Side-chain swaps in a minibinder against a Bacillota cysteine methyltransferase

Target, a cysteine methyltransferase from Bacillota: MESKNLYDKIYKAVMSIPSGQVATYGQIAVMTGNRGYARVVGNALHKNPAPGIIPCHRVVNAKGRLAPHFAFGGAGEQQRLLEAEGVEVLNGFVDLEKYQMRNLLGNINKYLY

Starting minibinder: SLKKKVSKMTQEQAVNYVLDLIDEDDDDIDYYKELMKLVRKKFDVKKIEKLLIKKLKENDKVNAKYPSEYMKKRVKEQEKMLKKVIKFLNQ

Structure prediction before any mutation:
Amino acid sequence: MESKNLYDKIYKAVMSIPSGQVATYGQIAVMTGNRGYARVVGNALHKNPAPGIIPCHRVVNAKGRLAPHFAFGGAGEQQRLLEAEGVEVLNGFVDLEKYQMRNLLGNINKYLY
Amino acid sequence: SLKKKVSKMTQEQAVNYVLDLIDEDDDDIDYYKELMKLVRKKFDVKKIEKLLIKKLKENDKVNAKYPSEYMKKRVKEQEKMLKKVIKFLNQ
Repeated sequence: MESKNLYDKIYKAVMSIPSGQVATYGQIAVMTGNRGYARVVGNALHKNPAPGIIPCHRVVNAKGRLAPHFAFGGAGEQQRLLEAEGVEVLNGFVDLEKYQMRNLLGNINKYLY
Repeated sequence: SLKKKVSKMTQEQAVNYVLDLIDEDDDDIDYYKELMKLVRKKFDVKKIEKLLIKKLKENDKVNAKYPSEYMKKRVKEQEKMLKKVIKFLNQ
């Protein structure tokens, strides 16, 4: 099934984010083959079958904002997890210039905002 | 700063940035207003508007393959936000 394969690709991409770094939903979508999947990425992370193993807390929006409805304890828990990994969170935001993962799969710098 | 970020963007990058915020359910109206002010100063407003509408429709088609009640609600809110953003763009 195409949908099962996509969720597996999403989780694999998220698992590739190193501790101490973050990725945007759009960045994960591009890694799975289509920038338009950002909504599906959010849905897949909301349904994460293995919190703590698949590090969905390392995914933030295009501004660096934490998920206001982070499924595994809310935005406060996402912040706690990021801070434990050395990622500074200020007023619910991560500085993407400092913490955004370099993307090996697409040279997405030319598609970065 | 947002001004600095937009100054480095191509038209396609600006369109993609706005759509990513909408797709990620960002609801900061003042941020969208400031972003659209900078975008309309730098780029052709009609071209930006057409691309925003076109690409959101393309994203909707892609995401329709993965339906859920959660996704249906999000699509409605995202289309409402696009209308607001286009309004700000045309100010």

Every structure and outcome here reflects how a computational model saw the interface, and none was measured in a laboratory.

1. K5Y in binder helix 1 and N63S in helix 4 were predicted to weaken binding sharply relative to the starting design, the first baseline. K5 had only grazed target Y113, whereas N63 had hydrogen-bonded to the backbone of target G36 and V40. The variant could not be placed reliably. Serine may have been too short to replace those bonds, although neither swap was tested alone.

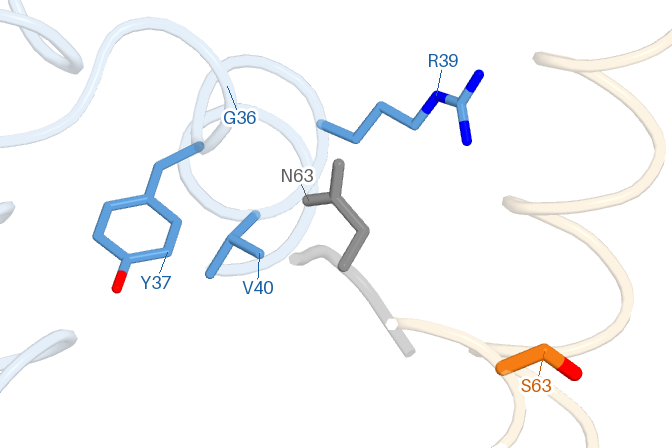
N63S, overlaid on the earlier pose near target G36, Y37, R39 and V40, with the old side chain gray, the new one orange and target residues blue. Only one of the repeated predictions is pictured each time, with dashes for its possible hydrogen bonds; the text counts only contacts that most of the models share.

2. D23E in helix 2 and R74W in helix 5 were predicted to leave binding about the same, and the baseline stayed. Binder position 23 lost its salt bridge to target R39, and position 74 lost its hydrogen bond to that residue's backbone. Neither interaction seemed essential.

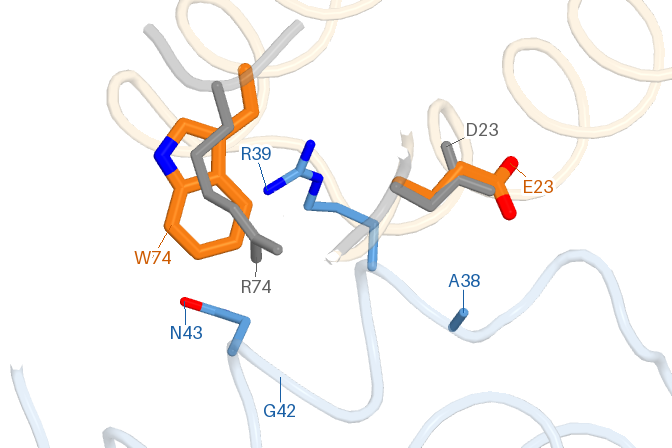
D23E and R74W beside target A38, R39, G42 and N43.

3. D27T, in the loop after helix 2, together with N63S was predicted to impair binding severely. No dependable binding pose emerged. Neutral threonine could not keep the salt bridge from binder D27 to target R65, and shortening binder N63 may again have cost backbone hydrogen bonds.

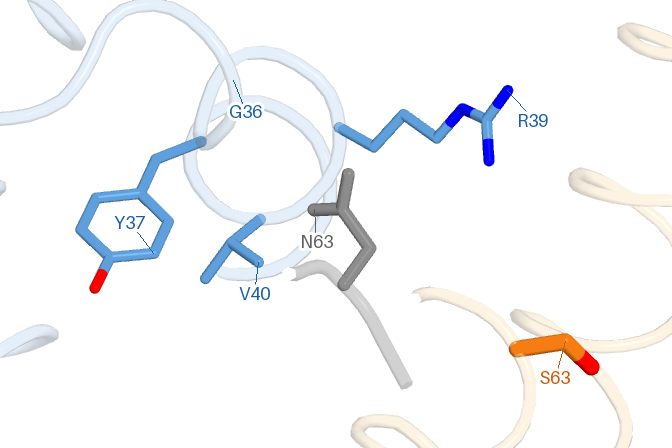
N63S, overlaid on the earlier pose, with target G36, Y37, R39 and V40.

4. The helix 2 swaps Q13E and E24M were predicted to diminish binding greatly, leaving the binder's placement uncertain. Q13 had hardly reached the target, but E24 had rested against target Y25 and N61 and hydrogen-bonded to the backbone of A62. Methionine lacks the oxygens that accept such a bond, making it the likelier cause.

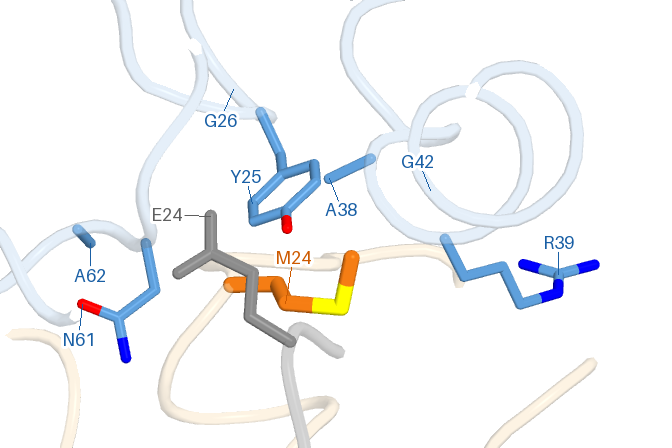
E24M among target Y25, G26, N61 and A62.

5. Pairing L19Y in helix 2 with Y70L in helix 5 was predicted to weaken binding substantially. Binder L19 had brushed target R35, and Y70 had lain against target N43. Crowding at 19 or loss of the ring at 70 could have been responsible, but there was no trustworthy pose to show which.

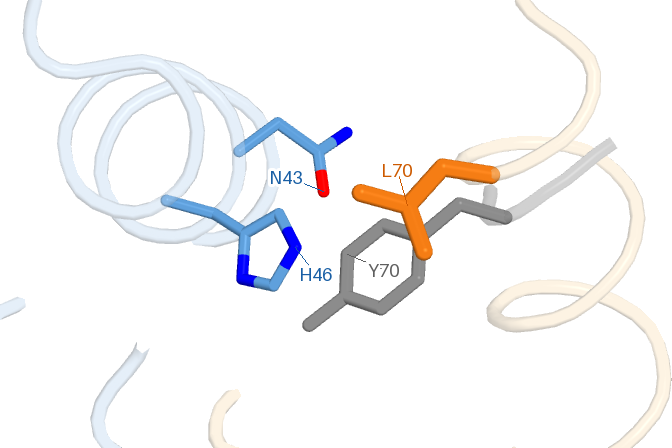
Y70L beside target N43 and H46.

6. D23L and E24K, both in helix 2, were predicted to impair binding heavily, and the complex was poorly defined. The swaps removed the acids that had engaged target R39 and the A62 backbone. Lysine also brought positive charge toward an already basic surface, which probably repelled it.

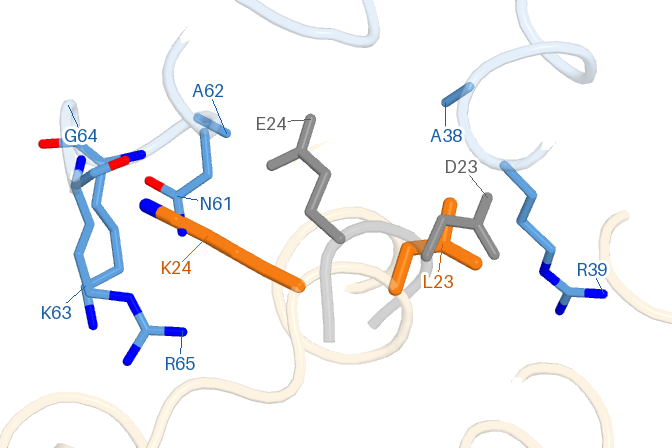
D23L and E24K, overlaid on the earlier pose, with target R39, N61, A62, K63 and R65.

7. N63H in helix 4 and Q78H in helix 5 were predicted to diminish binding. Binder H78 kept glutamine's contacts with target R39, while H63 still touched R39 but lost the backbone bonds to target G36 and V40. Binder Y70 and R74 also lost contacts, suggesting that the ring at 63 fitted awkwardly.

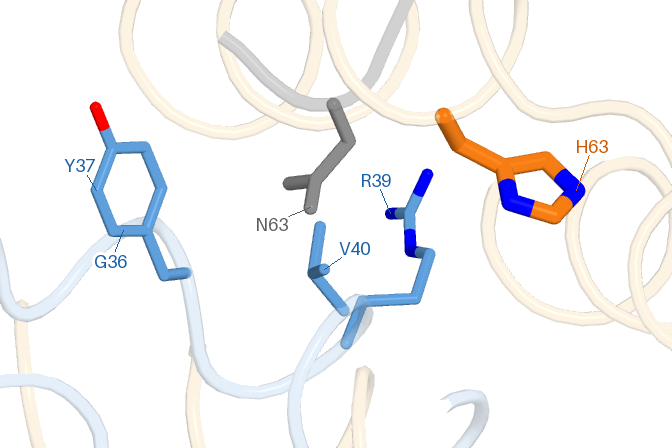
N63H with target G36, Y37, R39 and V40.

8. D23M in helix 2 and D27P in the following loop were predicted to improve binding, and this variant became the baseline. Each swap traded a salt bridge for packing, M23 against target R39 and P27 against target R65. Binder D28 gained a salt bridge to R65, and binder N59 gained hydrogen bonds to R39 and the target G36 backbone, though binder N63 lost its bond to G36. Nonpolar side chains may have suited the arginines' hydrocarbon stems while neighbors supplied the polar contacts.

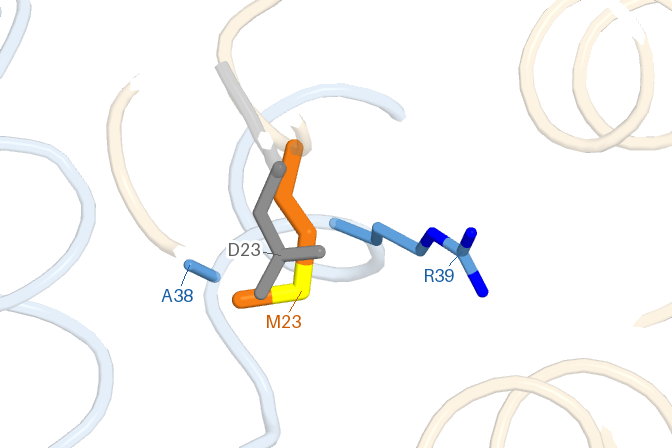
D23M beside target A38 and R39.

9. The loop swap P27E, with Y31E in helix 3, was predicted to weaken binding markedly. Binder E31 kept tyrosine's contact with target K63 and added a salt bridge, but binder D28 lost its own bridge to that lysine. E27 gave up proline's contact with target R65. The extra acid apparently displaced an existing pairing.

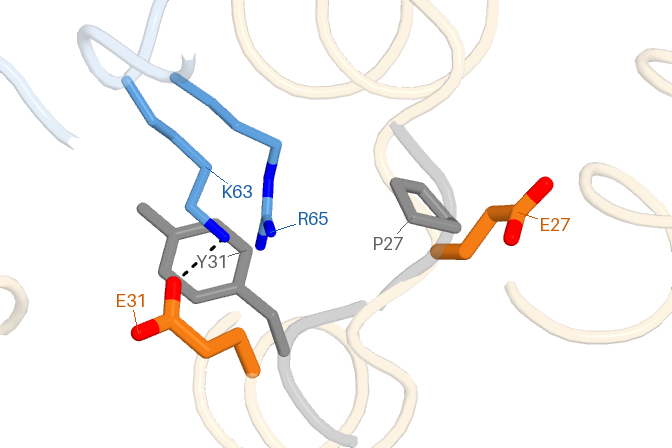
P27E and Y31E with target K63 and R65.

10. P27K in the loop and M71I in helix 5 were predicted to diminish binding steeply. Binder P27 had leaned on target R65, and M71 on target R39 and N43. Lysine may have been repelled by R65, but with no reliable pose the two effects could not be separated.

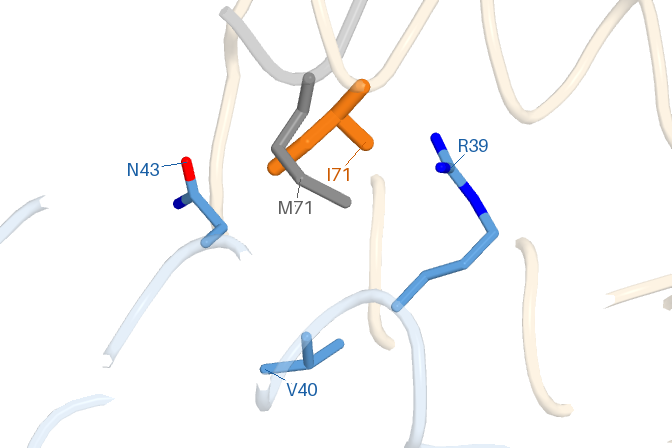
M71I near target R39, V40 and N43.

11. Combining Y17L in helix 2 with P27E was predicted to impair binding. The smaller leucine still met target A62 but no longer reached Y113. Binder E27 again made no lasting contact, and neighboring D26 stopped packing against target K63, hinting that proline's rigidity had helped position the loop.

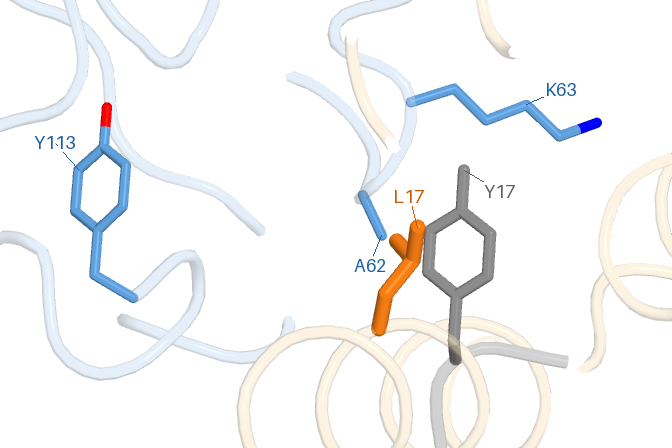
Y17L with target A62, K63 and Y113.

12. N63R in helix 4 and Q78I in helix 5 were predicted to weaken binding drastically, and no credible pose remained. Both original residues had touched target R39. A bulky positive side chain beside that arginine, plus the loss of the hydrogen bond from binder Q78, plausibly made its surroundings unfavorable.

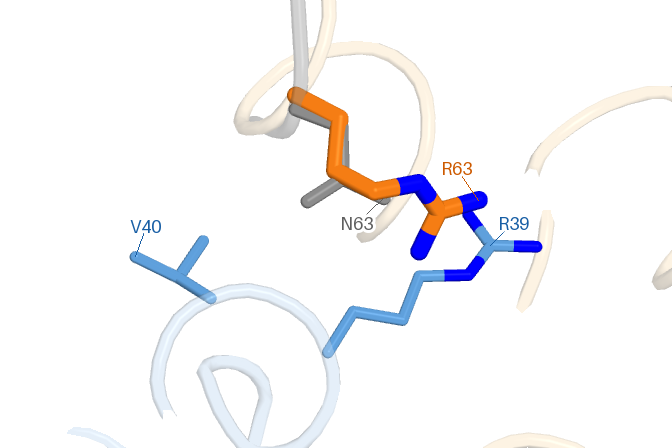
N63R, overlaid on the earlier pose, beside target R39 and V40.

13. N59Y in helix 4 and M71I in helix 5 were predicted to boost binding, and both entered the baseline. Binder position 59 exchanged hydrogen bonds to target G36 and R39 for packing on R35 and G36, where glycine's lack of a side chain probably left room for a flat ring. Position 71 shifted from target R39 and N43 to nonpolar V40, and binder Y66 gained contact with target Y37. M71I was therefore acceptable here, casting more suspicion on P27K in variant 10.

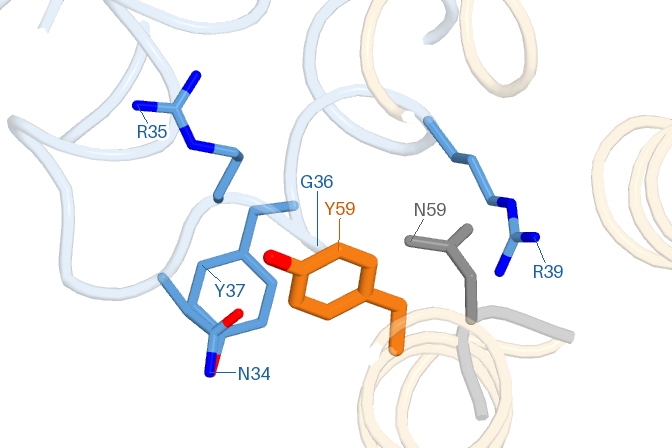
N59Y among target N34, R35, G36, Y37 and R39.

14. D28A in the loop and I71N in helix 5 were predicted to diminish binding. Alanine removed the salt bridge to target K63, while asparagine lost the packing on target V40 and only skimmed R39. Each swap seemed to undo a chemical match, one electrostatic and the other hydrophobic.

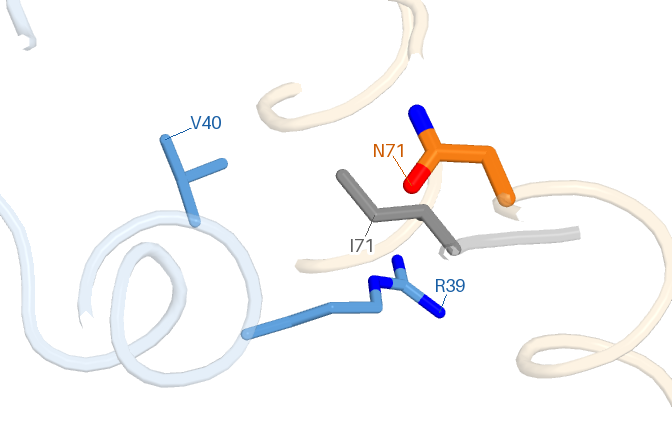
I71N beside target R39 and V40.

15. With D26L in the loop and L56P in helix 4, the swaps were predicted to impair binding greatly. Binder D26 had hydrogen-bonded to target N61 and formed salt bridges with K63 and R65, and leucine replaced none of this. Binder L56 had scarcely met the target, but proline may have distorted its helix, since binder N63 also slipped off target R39.

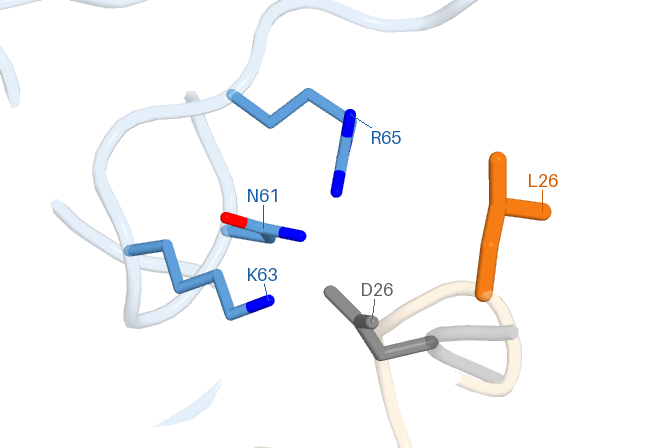
D26L with target N61, K63 and R65.

16. E24Y in helix 2 and Q78R in helix 5 were predicted to weaken binding severely, with no well-defined pose. Binder E24 had nestled against target Y25, N61 and A62, bonding to the A62 backbone, where tyrosine may have been too large. Arginine at 78 replaced a hydrogen-bond partner of target R39 with a like charge.

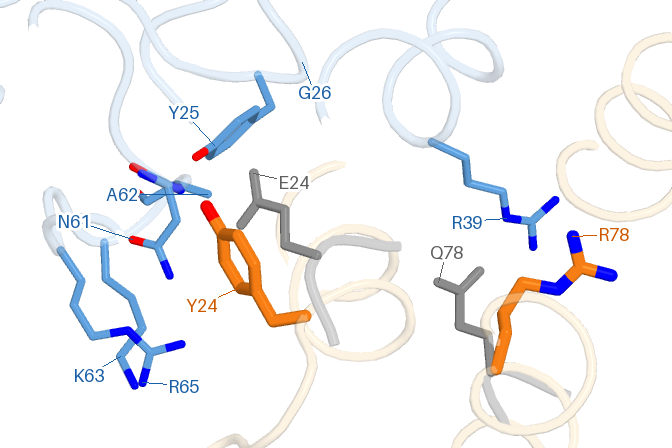
E24Y and Q78R, overlaid on the earlier pose, with target Y25, R39, N61 and A62.

17. In helix 2, N16Y and E24W were predicted to diminish binding sharply, and the binder again could not be placed. N16 had touched target R35, and tryptophan removed the acid bonded to target A62. Alongside the methionine, lysine and tyrosine variants, this pointed to a specific need for glutamate at 24, although each carried a second swap.

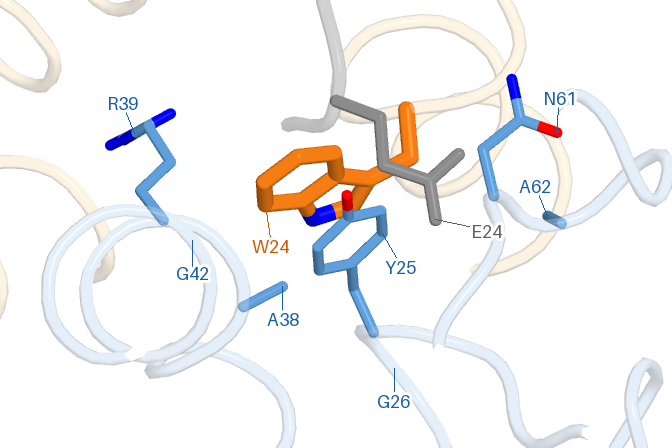
E24W among target Y25, G26, N61 and A62.

18. N63S in helix 4 and Q78D in helix 5 were predicted to strengthen binding, and both were kept. Binder S63 gave up asparagine's bond to the target G36 backbone and hydrogen-bonded to R39, while D78 turned a neutral hydrogen bond with R39 into a salt bridge. Binder Y59 added a backbone hydrogen bond to R39, and binder L21 and V62 gained packing. The contrast with variants 1 and 3 suggested that serine's effect depended on its partner swap or on the changed baseline.

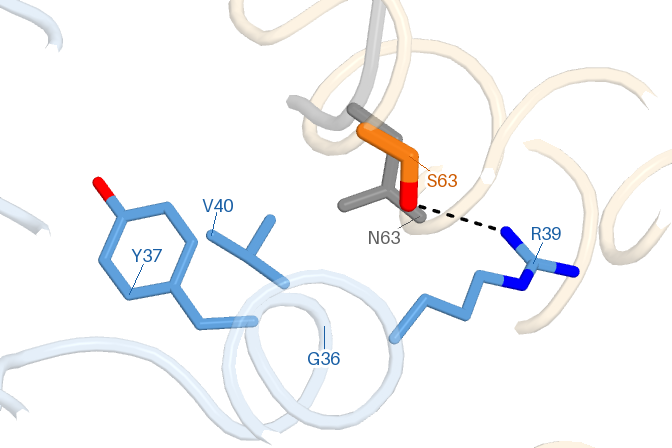
N63S with target G36, Y37, R39 and V40.

Variant 18 was the best design overall. Together, its swaps D23M, D27P, N59Y, N63S, M71I and Q78D were predicted to improve binding greatly over the start.

Final minibinder: SLKKKVSKMTQEQAVNYVLDLIMEDDPDIDYYKELMKLVRKKFDVKKIEKLLIKKLKEYDKVSAKYPSEYIKKRVKEDEKMLKKVIKFLNQ

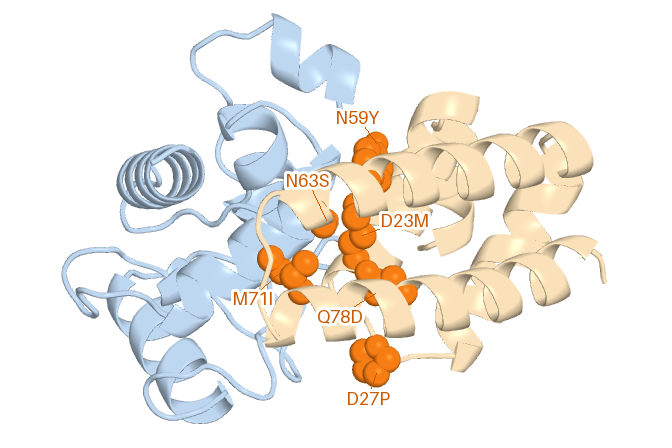
The final complex, with the target pale blue, the binder pale orange and side chains that differ from the start as orange spheres.

On this basic target surface, the predictions favored precisely placed acids. Binder E24 bonded to the backbone of target G26 and A62, and binder D26 and D28 served the patch of target N61, K63 and R65. Binder D20 paired with target R35, while binder D60 and D78 paired with target R39, joined by a small polar serine at binder position 63.

Around those acids, the predictions favored nonpolar and aromatic packing: binder M23 against target R35 and R39, P27 against target R65, Y59 over target G36, Y17 on target A62, and Y66, Y70 and I71 along the target helix bearing V40 and N43.

Because swaps came in pairs, rules for single positions remained inferences. The predictions disfavored variants that replaced binder E24, stripped the charge from 26 or 28, made 71 polar, put a bulky residue at 63 or introduced proline into helix 4. They also disfavored new lysines or arginines facing the target's own, and extra acid in variants where it cost existing contacts.